# Mutating a nanobody against a Nocardia DUF2277 domain-containing protein

Target, the DUF2277 domain-containing protein from Nocardia: MRDNITLLRGLEPAATEQEIYAAALQYVRTVGGVSGLSTATKAAVDKAVTAIAAATTQLLADLPSHPTPSAADSPLRTGSD

Starting nanobody binder, numbered sequentially along its chain: EVQLVESGGGVVQPGGSLRLSCVASRIDVSSSVIAWYRQTPGNQRDWLATITSTGYTMYADSVKGRFTVSRDNAKNTVYLQMNSLRPEDTALYYCRDLYRNYWGQGTLVTVSS

A model of the two together, with the target as the first chain:
Amino acid sequence: MRDNITLLRGLEPAATEQEIYAAALQYVRTVGGVSGLSTATKAAVDKAVTAIAAATTQLLADLPSHPTPSAADSPLRTGSD
Amino acid sequence: EVQLVESGGGVVQPGGSLRLSCVASRIDVSSSVIAWYRQTPGNQRDWLATITSTGYTMYADSVKGRFTVSRDNAKNTVYLQMNSLRPEDTALYYCRDLYRNYWGQGTLVTVSS
Repeated sequence: MRDNITLLRGLEPAATEQEIYAAALQYVRTVGGVSGLSTATKAAVDKAVTAIAAATTQLLADLPSHPTPSAADSPLRTGSD
Repeated sequence: EVQLVESGGGVVQPGGSLRLSCVASRIDVSSSVIAWYRQTPGNQRDWLATITSTGYTMYADSVKGRFTVSRDNAKNTVYLQMNSLRPEDTALYYCRDLYRNYWGQGTLVTVSS
């Protein structure tokens, strides 16, 4: 299983909205212990993921420019799955 | 077991349109995050579009304005409407449940004159 929680700063091209969303979703699933979604849990999960993705977007915008190893090393961009 | 099945692929001329379907079983698409990807031979799968459990949509820059993802909860189906198709859109198209990391088998789209 691919780990969506990974380095996003400095990617070329820049991290996409989905990459940020996927990391936030994995965090929420892990911390919340949510293995399956129901009608009752999906709203809470979506609210949390939305807030974390927004904070992550802000973080990446606010961090100083940094020459980091490129997207070629990101598990999100180097393989299938 | 969870299964995603794509359909709707085919041969279309440049400038044409197709609608792809991703039918889910054993999961509820209204409680999932479904994404579309495409792949050409020898290349990685490229992300195209995502629809979240509450209906929020995200698009890759390469397809924004041409592709629209949507969902029909009653049919447990996610759609990808593809307009203004170009030869470079030729690929095998997959849907994926991001929450459970399941992939469909793919449906082939060929854009040629």

All structures and outcomes here are computed predictions, and none comes from a binding measurement.

## 1. Y99T

When Y99T is applied, contact with the target should weaken. The binder's Tyr99, in CDR3, lies against target Leu25, Arg29 and Ser35 through Leu37, and hydrogen-bonds to Arg29 and the Val34 backbone. Threonine is probably too short to cover this patch, although the candidate has no reliable pose to check.

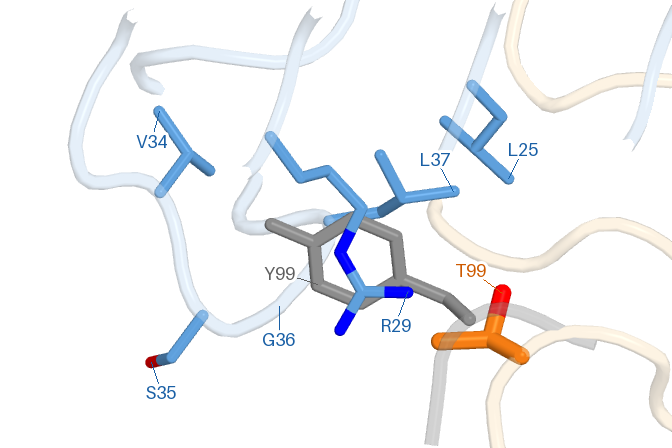
Y99T near target Leu25, Arg29 and Leu37, with the old side chain gray, the new one orange and target residues blue. Throughout, dashed lines are the polar contacts of just the one model drawn; the text counts only contacts that most of the models share.

## 2. Y56E

Judged against the best design so far, still the starting sequence, the Y56E candidate's predicted hold is about equally firm. Tyr56 in CDR2 hydrogen-bonds to target Glu17, whereas glutamate makes no lasting contact. Elsewhere, binder Leu98 gains target Leu25 and binder Ser31 loses target Leu37. The hydrogen bond appears dispensable, but the mutation is not kept.

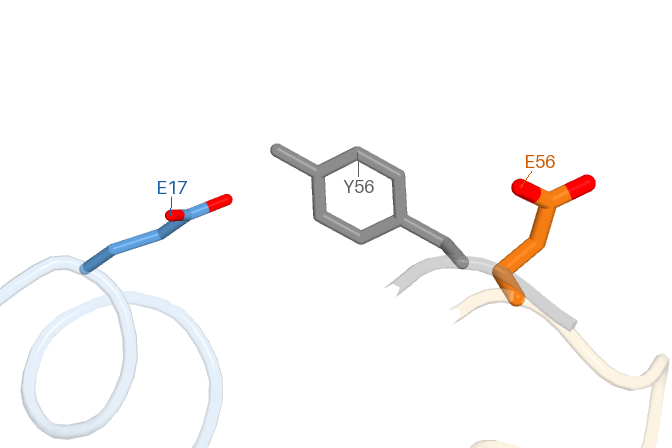
Y56E beside target Glu17.

## 3. T52M+Y56R

T52M+Y56R is predicted to bind more weakly than the starting design. In CDR2, Thr52 rests on target Tyr21 and Tyr56 bonds to target Glu17. Methionine may crowd the ring, while arginine could in principle pair with the glutamate. The pose is too uncertain to tell, and the two effects cannot be separated.

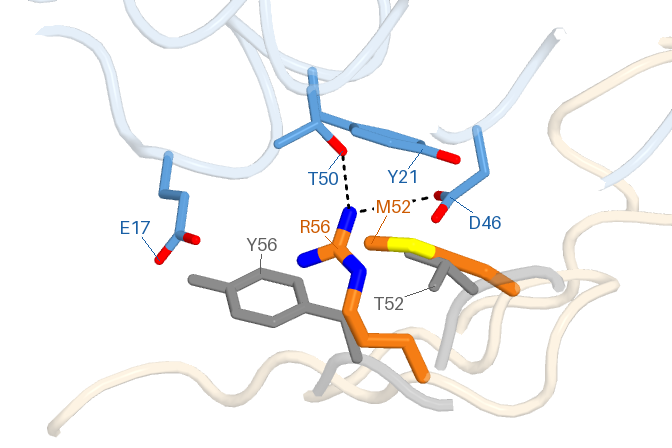
T52M+Y56R with target Glu17, Tyr21 and Asp46.

## 4. T50S+Y99D

With T50S+Y99D in place, predicted binding falls. Thr50 in CDR2 only grazes target Gln18, whereas Tyr99 covers the patch around target Leu25 and Leu37. Aspartate might complement target Arg29 but is a poor partner for leucines. No dependable pose emerges, and either mutation could contribute.

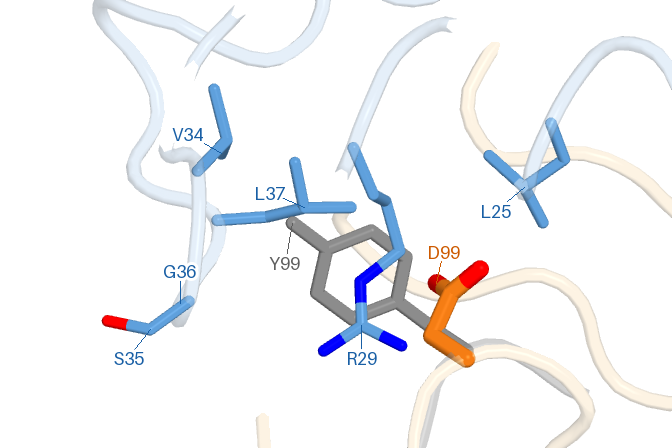
Y99D laid onto the earlier design's pose, near target Leu25, Arg29 and Leu37.

## 5. N101T

N101T produces looser modelled binding than the starting design. Asn101 in CDR3 has no persistent contact with the target, and the threonine candidate cannot be placed with confidence. The contacts do not explain this loss.

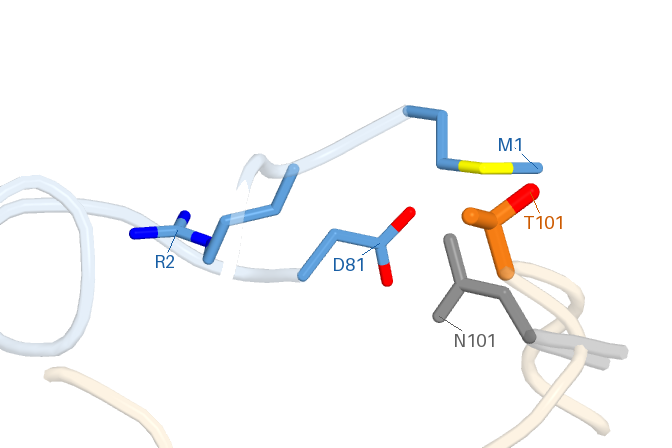
N101T laid onto the earlier design's pose, with target Met1, Arg2 and Asp81.

## 6. T50Q

When T50Q is applied, the interaction should weaken. The binder's Thr50 just brushes target Gln18. Glutamine is longer and more flexible and may fit this spot poorly, though the model settles on no clear pose.

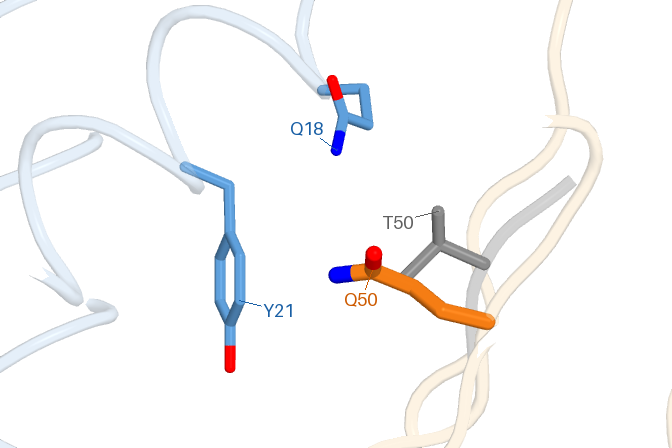
T50Q near target Gln18 and Tyr21.

## 7. S31N

Judged against the starting design, the S31N candidate's predicted hold is firmer. Ser31 in CDR1 touches target Leu37, and asparagine reaches Ser38 as well. Binder Leu98 also comes to rest on target Tyr21. A slightly longer polar side chain seems to cover more of this target loop. The candidate becomes the best design so far.

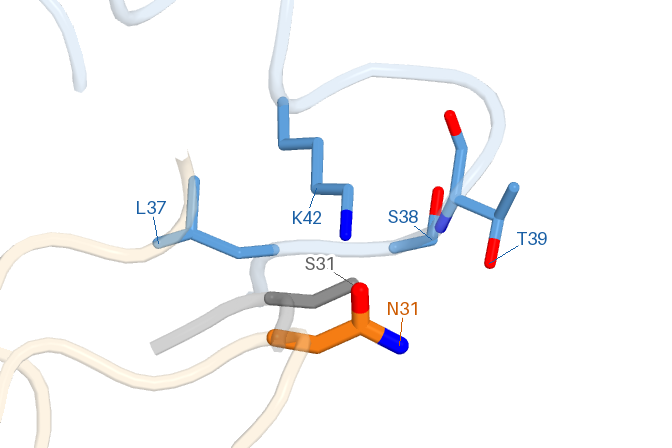
S31N beside target Leu37, Ser38, Thr39 and Lys42.

## 8. S53A+R96H

S53A+R96H is predicted to be stronger than the best design so far. Ala53 in CDR2 sits against target Lys42, as serine did. In CDR3, Arg96 lay close to the like charge of target Arg2, and the mostly neutral histidine, which skims target Leu76, plausibly relieves that repulsion.

Binder Arg45 gains a backbone hydrogen bond with target Arg77, while binder Trp47 and Thr50 settle against target Glu17 and Gln18, respectively. Binder Tyr37 loses its bond to Gln18, and binder Tyr56 leaves Glu17. Neither mutation can be credited alone, and both are carried forward.

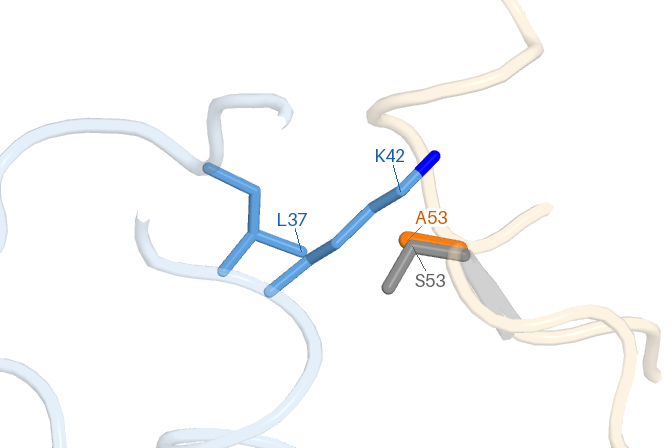
S53A with target Leu37 and Lys42.

## 9. N31S+M58R

With N31S+M58R in place, predicted binding falls. Ser31 hydrogen-bonds to the backbone of target Leu37 but gives up Ser38. In CDR2, Met58 spans target Glu17 and Tyr21, whereas arginine forms a salt bridge with Glu17 and leaves the ring. Binder Trp47 also loses target Thr16. The new polar bonds apparently do not repay the lost packing, though each mutation's share is unknown.

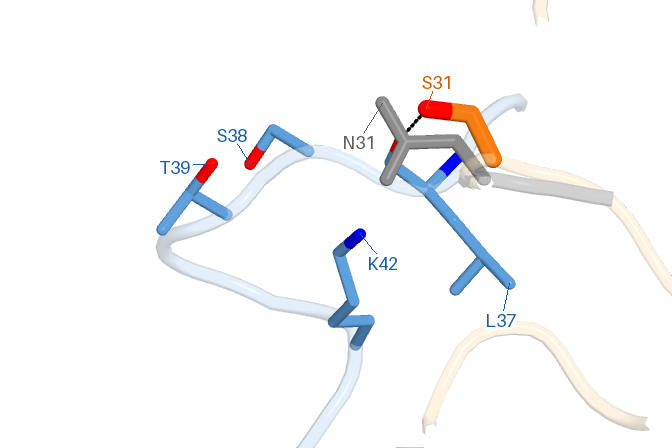
N31S beside target Leu37, Ser38, Thr39 and Lys42.

## 10. T52W

T52W produces much looser modelled binding than the best design so far. The binder's Thr52 fits against target Tyr21, and with tryptophan no credible pose is found. Together with the earlier methionine candidate, this suggests little room for a large side chain.

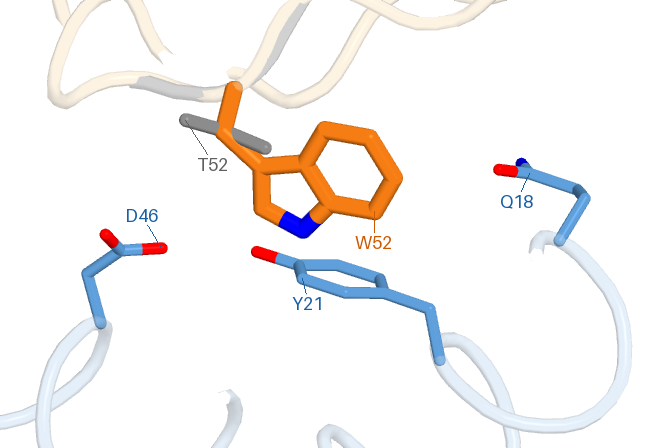
T52W laid onto the earlier design's pose, near target Gln18, Tyr21 and Asp46.

## 11. L98F

When L98F is applied, contact with the target should weaken sharply. Leu98 in CDR3 nestles against target Tyr21, Ala22 and Leu25, and phenylalanine keeps only the last two. Binder Tyr56 regains target Glu17, but the contacts that binder Arg45, Trp47 and Thr50 acquired in candidate 8 disappear. The rigid ring may shift the binder on this helix.

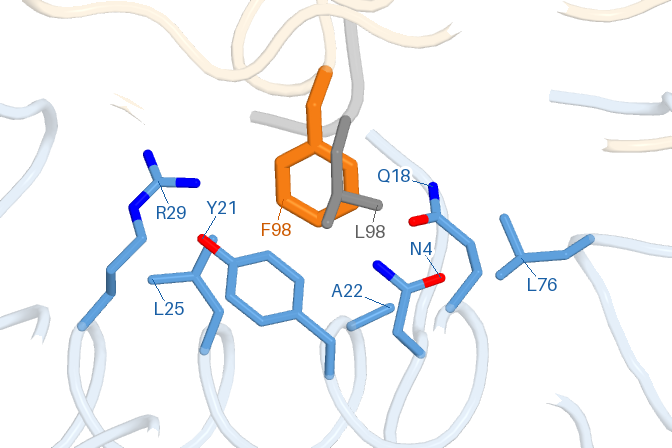
L98F with target Tyr21, Ala22 and Leu25.

## 12. T50G

Judged against the best design so far, the T50G candidate's predicted hold is looser. By now the binder's Thr50 both packs against and hydrogen-bonds to target Gln18, and glycine does neither. Although binder Tyr56 regains target Glu17, the binder's Thr54, Leu98 and Tyr99 lose target Lys42, Tyr21 and Leu25, respectively. Threonine may help seat the wider interface.

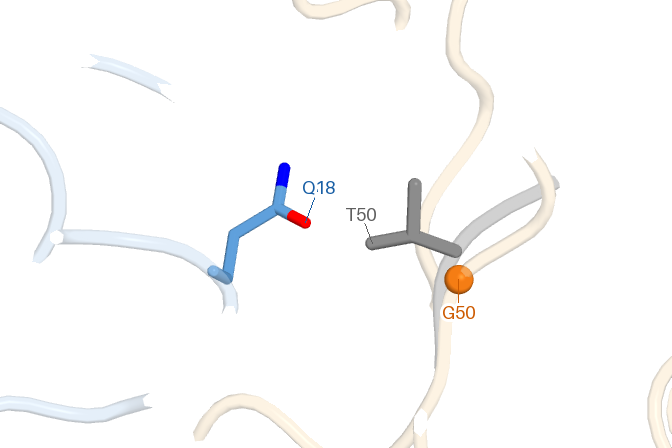
T50G beside target Gln18.

## 13. T50Q

T50Q, now on the improved background, is predicted to be far weaker than the best design so far. Glutamine keeps the hydrogen bond to target Gln18 but loses threonine's packing, and binder Trp47 leaves target Thr16. Added hydrogen bonds from binder Tyr37 to Gln18 and from the binder's Tyr99 backbone to target Arg29 do not compensate. A compact fit seems to matter more here.

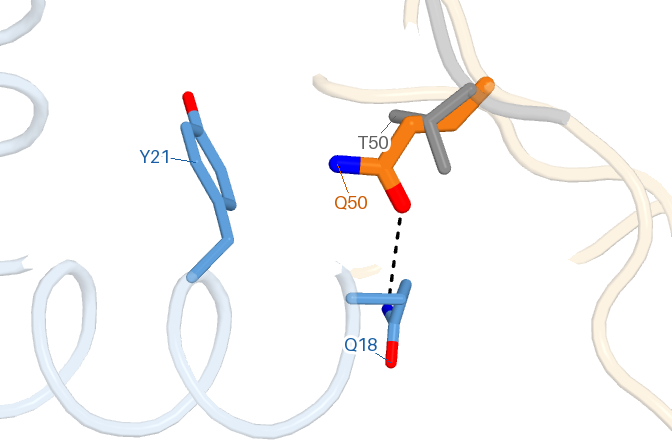
T50Q near target Gln18 and Tyr21.

## 14. Y99L

With Y99L in place, predicted binding rises. The binder's Tyr99 touches target Leu25, Arg29, Gly36 and Leu37, while leucine keeps only Arg29 and Leu37. Binder Leu98 also loses Leu25, so the contacts alone do not explain the gain. Leucine may fit better against Leu37 and the aliphatic stem of Arg29, with nonpolar bulk that threonine and aspartate lack. This becomes the best design so far.

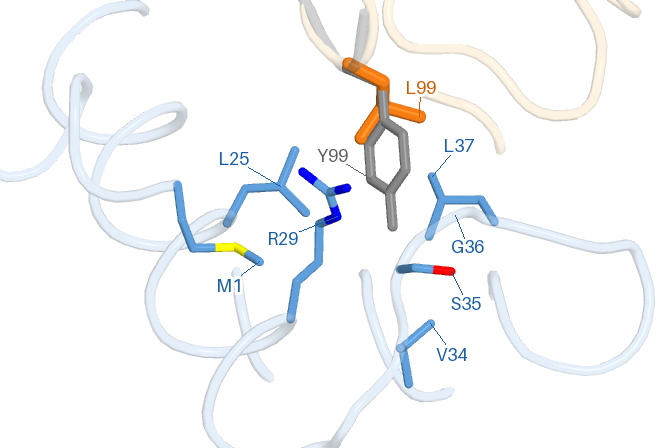
Y99L with target Leu25, Arg29, Gly36 and Leu37.

## 15. T50Q+L99D

T50Q+L99D produces much looser modelled binding than the best design so far. It replaces the binder side chains resting on target Gln18 and on target Arg29 and Leu37, and leaves no trustworthy pose. T50Q is already unfavorable alone, so the cost of aspartate cannot be isolated.

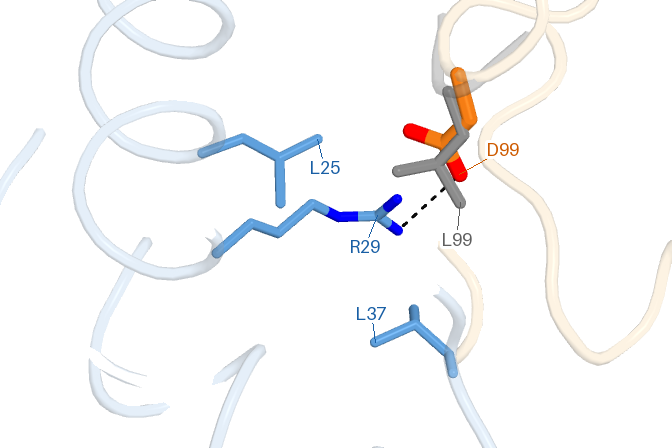
L99D near target Leu25, Arg29 and Leu37.

## 16. M58L+L99S

When M58L+L99S is applied, the interaction should weaken greatly. Binder Leu58 keeps target Tyr21 but loses methionine's contact with Glu17. Binder Ser99 gives up target Leu37 and only skims Leu25 and Arg29, although binder Leu98 regains Leu25. Both shorter side chains cover less of the target, and either may drive the decline.

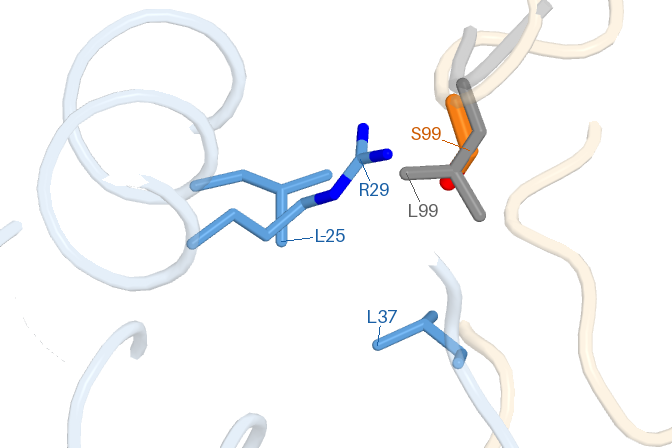
L99S near target Leu25, Arg29 and Leu37.

## What the predictions favor

The best design overall is candidate 14, which carries S31N+S53A+R96H+Y99L. It is predicted to bind far better than the starting design, with moderate confidence in the modelled interface.

Final sequence: EVQLVESGGGVVQPGGSLRLSCVASRIDVSNSVIAWYRQTPGNQRDWLATITATGYTMYADSVKGRFTVSRDNAKNTVYLQMNSLRPEDTALYYCHDLLRNYWGQGTLVTVSS

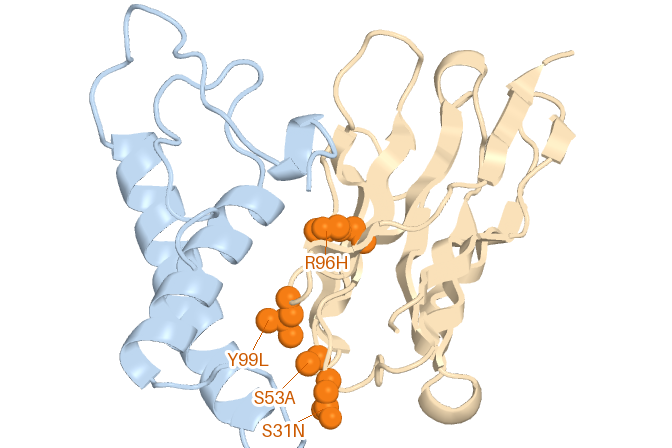
The final complex, with the target pale blue, the binder pale orange and the side chains that differ from the start as orange spheres.

Along the target helix from Glu17 to Arg29, the predictions favor closely fitting, uncharged binder side chains. Binder Val33, Thr52, Met58 and Leu98 gather around target Tyr21, while binder Thr50 and framework Trp47 meet target Gln18. Position 99 appears to need a sizeable hydrophobic residue against target Arg29 and Leu37, with leucine preferred to tyrosine.

Polar contacts complete the interface. Binder Asn31 touches target Leu37 and Ser38 and hydrogen-bonds to Lys42, as do the backbones of binder Ser30 and Ala53. Binder Thr54 bonds to target Asp46, and the binder's Arg45 backbone pairs with target Arg77. Alanine at 53 and histidine at 96 are favored as a pair, possibly because a positive charge near target Arg2 is removed.

The predictions argue against large residues at binder position 52, phenylalanine at 98, glycine or glutamine at 50, small polar residues at 99 and threonine at 101. They also suggest that an extra hydrogen bond or salt bridge is a poor trade for close packing on this target.